Substitutions in a minibinder against an Aminipila VCBS repeat-containing protein

The target is a VCBS repeat-containing protein from Aminipila, possibly a single domain of it.

Target sequence: MVAAIFHAVPLDYGTQFRMKGDINGNGVTEEYELTNSVLTIREDGKLLWKSPEGYHIDSFALGDVDNDGKDNLVISLWKKGSFGDVQPFWHKGRNKDYKNHLFVYKLEGEILKSVWCSSNLDNPIVSFTIRDADGDGNMELVVKEGEYKKIDKDKYTYDPKGVVRNTVWKWKGWGFYLEDSSKA

Starting binder: MILIITKRELKKYDLPPDAEWVKVYDLDGNLLADANFKDVLGNSTYMDPDLFDESTLDEKVKVEIK

Every structure here is modeled and every binding outcome is predicted from it; nothing is measured.

The first mutant, V40T with T45Y, is expected to enhance affinity greatly over the starting binder. Binder Thr40 rests against target Tyr177 as valine did. At binder position 45, on the fourth strand, threonine touched target Trp90 and made a backbone hydrogen bond with Trp174. Tyrosine keeps both, reaches target Phe83, Pro88, Trp116 and Cys117, and hydrogen-bonds to the Cys117 backbone. Filling this aromatic pocket is the likelier source of the gain, though the substitutions are not separated. Both carry forward in the best design so far, the incumbent.

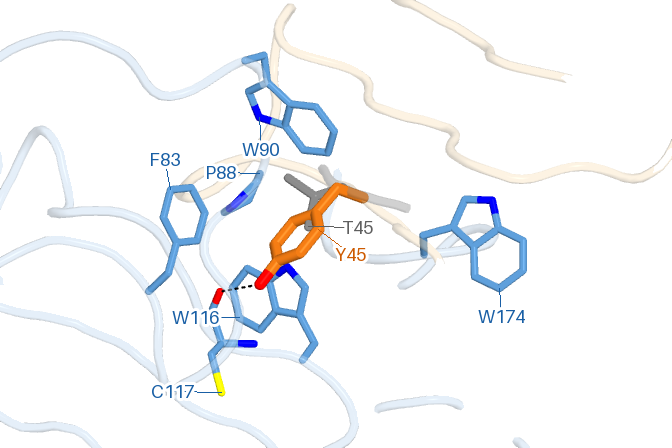
T45Y beside target Phe83, Pro88, Trp90, Trp116, Cys117 and Trp174, with the old side chain gray, the new one orange and target residues blue. Dashes in these pictures mark polar contacts in a single prediction; the description keeps to bonds found in a majority of the models.

With A35G, S44T and Y46K, predicted binding is sharply reduced. Binder Gly35 hardly reaches target Trp90, which alanine touched, and Thr44 stays on target Tyr177 but loses serine's hydrogen bond to the Gly175 backbone. Binder Lys46 lies against target Trp174 without tyrosine's ring. Any of these could contribute, and the incumbent stays.

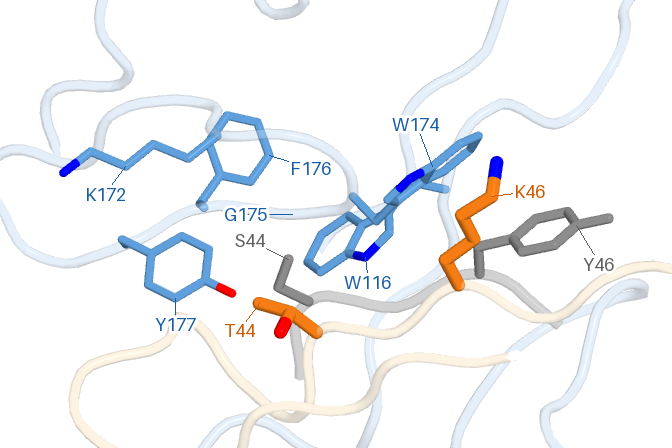
S44T and Y46K near target Trp174, Gly175, Phe176 and Tyr177.

Combining A35G and S44T with N43Q improves predicted binding. In a binder loop, Gln43 keeps asparagine's hydrogen bonds to target Trp90 and Trp116 and trades contact with Phe83 for contact and a backbone hydrogen bond with Ser119. Binder Thr44 now lies across target Trp174, Gly175 and Tyr177. The shared substitutions are evidently tolerable, so the difference from the previous mutant lies in gaining Gln43, keeping Tyr46, or both. This becomes the incumbent, with all three carried forward.

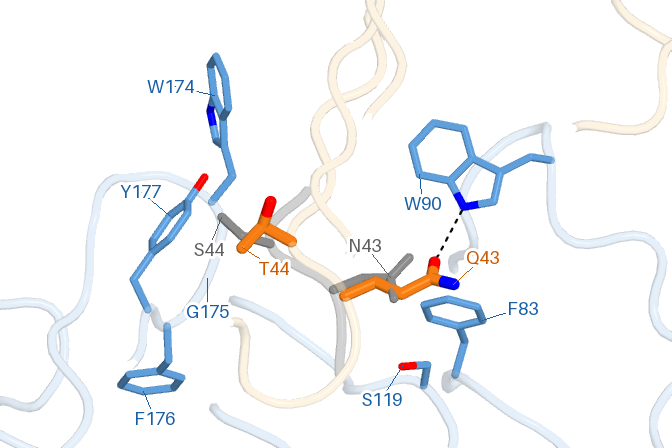
S44T and N43Q among target Phe83, Trp90, Ser119, Trp174 and Tyr177.

The mutant carrying L31V, N36Y and Y46K is expected to reduce affinity substantially. The shorter binder Val31 falls away from target Trp174, while Lys46 still touches it. On the binder's third strand, Tyr36 contacts target Tyr177 but lacks asparagine's hydrogen bond to it, so the extra bulk may be a poor trade.

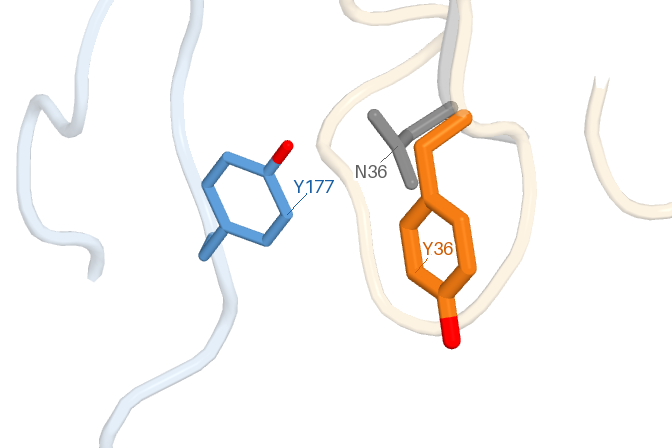
N36Y beside target Tyr177.

Predicted binding is also much reduced for N36Y, Y46K and M47Q. Binder Gln47 keeps methionine's contacts with target Pro88 and Phe89 and adds a hydrogen bond to the Phe89 backbone. However, the bond to target Tyr177 is missing again, and binder Leu31 and Asp34 both leave target Trp174. Those losses may outweigh the new bond.

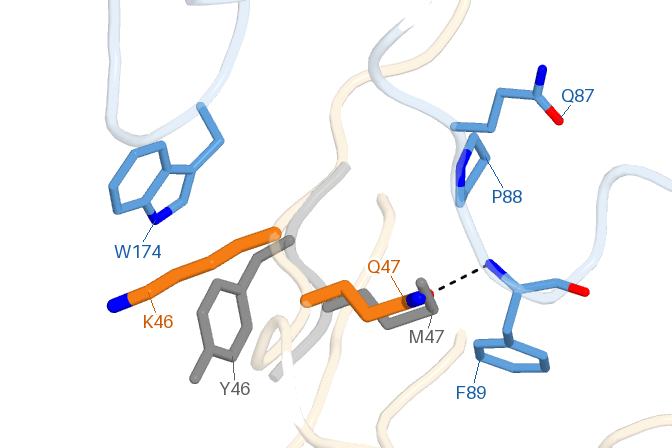
M47Q and Y46K with target Gln87, Pro88, Phe89 and Trp174.

Next come N36E, G42F and T44I, which are expected to reduce affinity severely. The complex cannot be modeled reliably, so there are no new contacts to read. Binder Gly42 sat just beside target Ser119 and Leu121, where phenylalanine may not fit, but the polar side chains facing target Tyr177 change too.

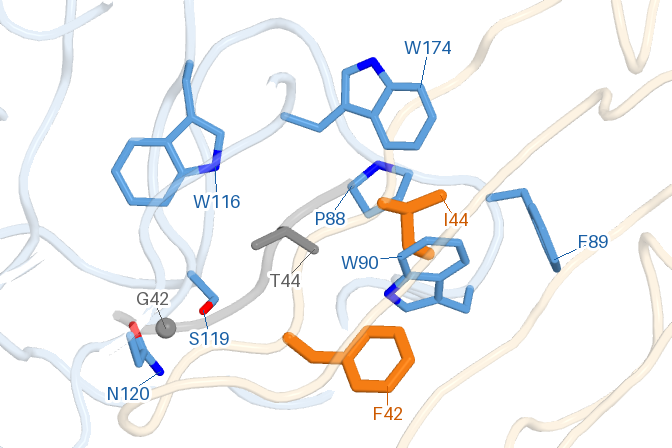
T44I and G42F, overlaid on the earlier design's pose, near target Trp116, Ser119, Asn120 and Trp174.

For L41R with Q43D, predicted binding is reduced. Binder Leu41 nestled among target Trp116, Leu121, Trp169 and Phe176. Arginine keeps the backbone bond to Phe176 and the Trp169 contact, but turns toward target Leu178 and Glu145, forming a salt bridge with the latter close to the like-charged Arg165. Binder Asp43 retains hydrogen bonds to target Trp90 and Trp116 but not Ser119. The salt bridge probably fails to repay the lost hydrophobic packing.

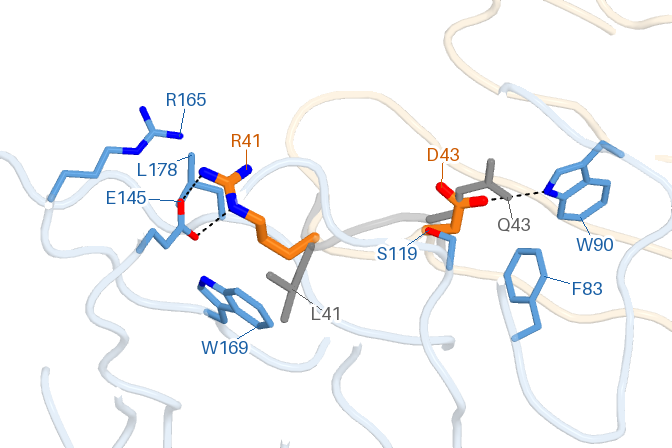
L41R and Q43D with target Trp90, Ser119, Glu145, Arg165, Trp169 and Leu178.

A large drop in affinity is expected from L15E, D34S and F52L. Binder Glu15 exchanges leucine's packing against target Trp90 for a backbone hydrogen bond, Ser34 gives up contact with target Trp174, and Leu52 only grazes target Phe89, where phenylalanine made steady contact. The target's aromatic loop appears to need that nonpolar cover.

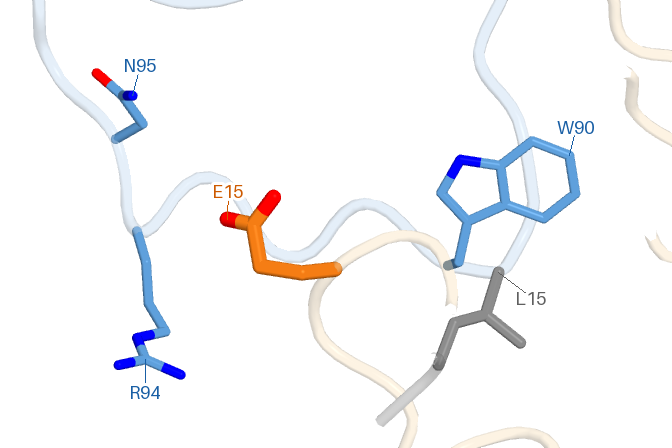
L15E near target Trp90, Arg94 and Asn95, with the old binder overlaid on the new pose.

Pairing Y13L with Y46K leaves predicted binding much reduced. Binder Leu13 preserves the hydrogen bond to target Lys92, which uses the binder's backbone. Lys46 still meets target Trp174, but binder Leu31 and Asp34 lose that residue, and Leu41 loses target Trp116. In this setting, Tyr46 may help hold its neighbors in place.

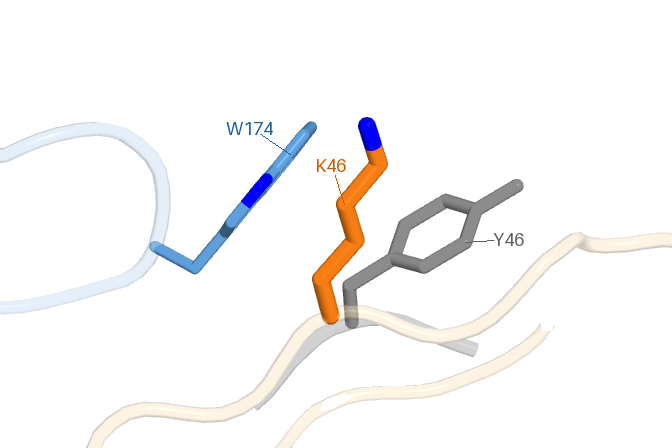
Y46K beside target Trp174.

The combination G42F, Q43L and Y46H is expected to reduce affinity heavily, and it yields no dependable binding pose. Leucine cannot supply binder Gln43's side-chain hydrogen bonding, and phenylalanine again replaces a glycine close to the target. Either is a plausible cause, as is the smaller ring at binder position 46.

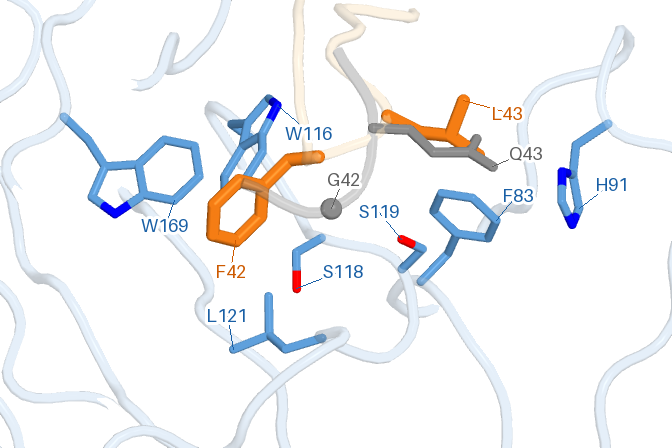
Q43L and G42F near target Phe83, Trp116, Ser119, Leu121 and Trp169.

With K11L, G42E and Y45W, predicted binding falls steeply, and the binder's placement is again uncertain. Tryptophan may be too large for the pocket holding binder Tyr45, and it lacks the hydroxyl. Every replacement of binder Gly42 so far has accompanied an unreliable pose, suggesting a need for glycine's small size or flexibility, though none is tested alone.

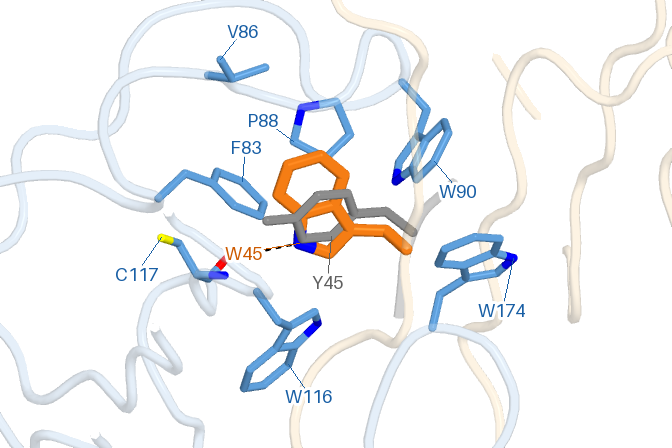
Y45W among target Phe83, Val86, Pro88, Trp90, Trp116, Cys117 and Trp174.

L31V and N36Y by themselves are expected to reduce affinity. As before, binder Val31 loses target Trp174, and Tyr36 loses the hydrogen bond to target Tyr177. The decline is milder than when Y46K accompanied them, implying that the lysine adds its own cost in this background.

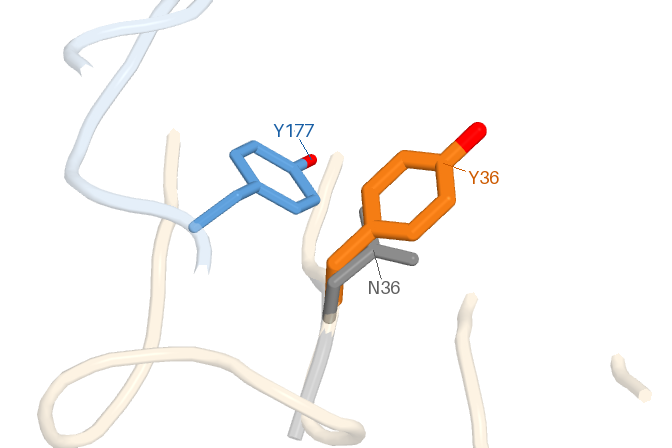
N36Y next to target Tyr177.

Introducing K12V, Y13F and Y46Q greatly reduces predicted binding. Binder position 12 remains peripheral, while Phe13 loses the backbone hydrogen bond to target Lys92. Binder Gln46 touches target Trp174 and even hydrogen-bonds to it, yet Leu31 and Asp34 come away from that ring. The new bond seemingly cannot offset these losses.

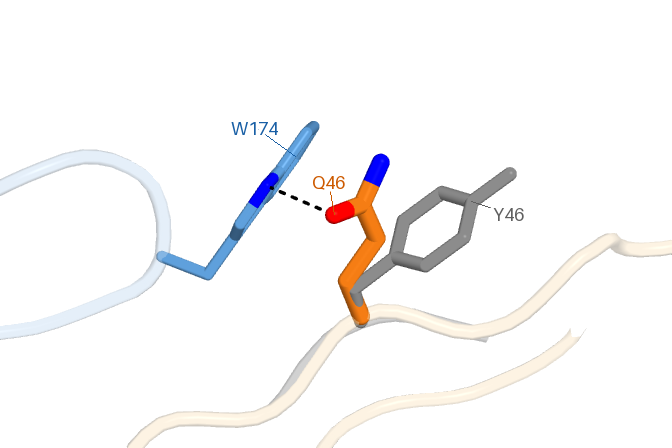
Y46Q beside target Trp174.

The mutant with T44P, F52D and T56D is expected to reduce affinity by a wide margin. Binder Asp52 abandons target Phe89, and position 56 stays off the interface. Binder Pro44 keeps threonine's contacts, but nearby Leu41 loses target Trp116 and Gln43 loses its backbone bonds to Trp116 and Ser119. Proline may distort the strand, compounding the loss of an aromatic contact.

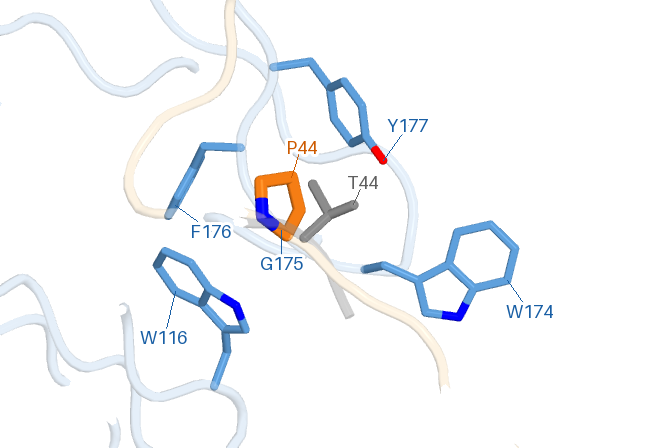
T44P against target Trp116, Trp174, Gly175, Phe176 and Tyr177.

Predicted binding is reduced by D39N with Y45V. Binder Asn39 keeps the backbone pairing with target Leu178. Binder Val45 still touches target Phe83, Pro88 and Trp90, but no longer reaches Trp116 or bonds to the Cys117 backbone. An underfilled pocket is the likelier explanation.

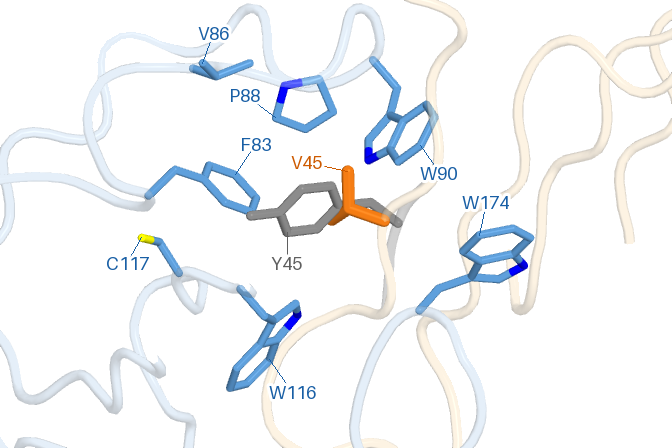
Y45V among target Phe83, Pro88, Trp90, Trp116, Cys117 and Trp174.

D34G, Y46K and M47Q together are expected to enhance affinity. Binder Gln47 hydrogen-bonds to the backbones of target Gln87 and Phe89 while still touching Pro88 and Phe89. Binder Lys46 rests on target Trp174, and Gly34 only brushes it; elsewhere, binder Val22 gains target Phe89 and Gln43 gains Phe83. Y46K and M47Q fared badly alongside N36Y, so keeping Asn36, removing Asp34's side chain, or both appear to matter. The contacts do not fully explain the reversal, but the cost of Lys46 evidently depends on context. This mutant becomes the incumbent.

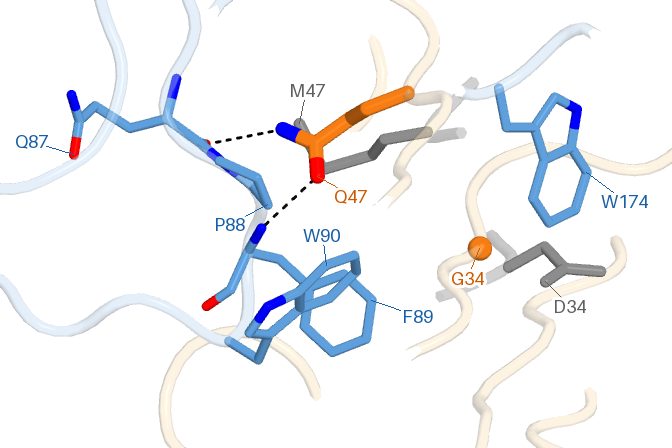
M47Q and D34G with target Gln87, Pro88, Phe89, Trp90 and Trp174.

That last mutant is the best overall, carrying D34G, A35G, V40T, N43Q, S44T, T45Y, Y46K and M47Q. Its interface is confidently modeled, and its predicted binding is greatly improved over the start.

Final binder: MILIITKRELKKYDLPPDAEWVKVYDLDGNLLAGGNFKDTLGQTYKQDPDLFDESTLDEKVKVEIK

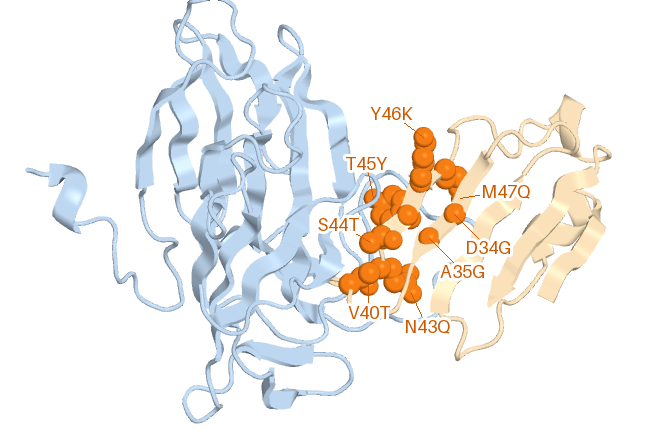
The final complex, with the target pale blue, the binder pale orange and side chains differing from the start as orange spheres.

Against this target, the predictions favor nonpolar packing on its aromatic residues, supported by well-placed hydrogen bonds. The binder's stretch from 39 to 47 carries much of the interface, pairing its backbone with target Leu178, Phe176 and Trp174. Within it, the favored choices are leucine at 41 for the hydrophobic patch around target Trp169, glycine at 42, a neutral amide at 43, a small hydroxyl side chain at 44, and tyrosine at 45 to span the pocket from target Pro88 to Cys117. Binder Asn36 suits target Tyr177, while Leu15, Leu31 and Phe52 cover target Trp90, Trp174 and Phe89, respectively. Lysine at 46 and glutamine at 47 are favored only together with Gly34 and Asn36; otherwise, tyrosine at 46 is the safer choice.

The predictions argue against bulk at binder position 42, proline at 44, a smaller or larger residue at 45, and charges replacing the hydrophobic side chains at 15, 41 or 52. Because every mutant combines substitutions, these preferences remain inferences.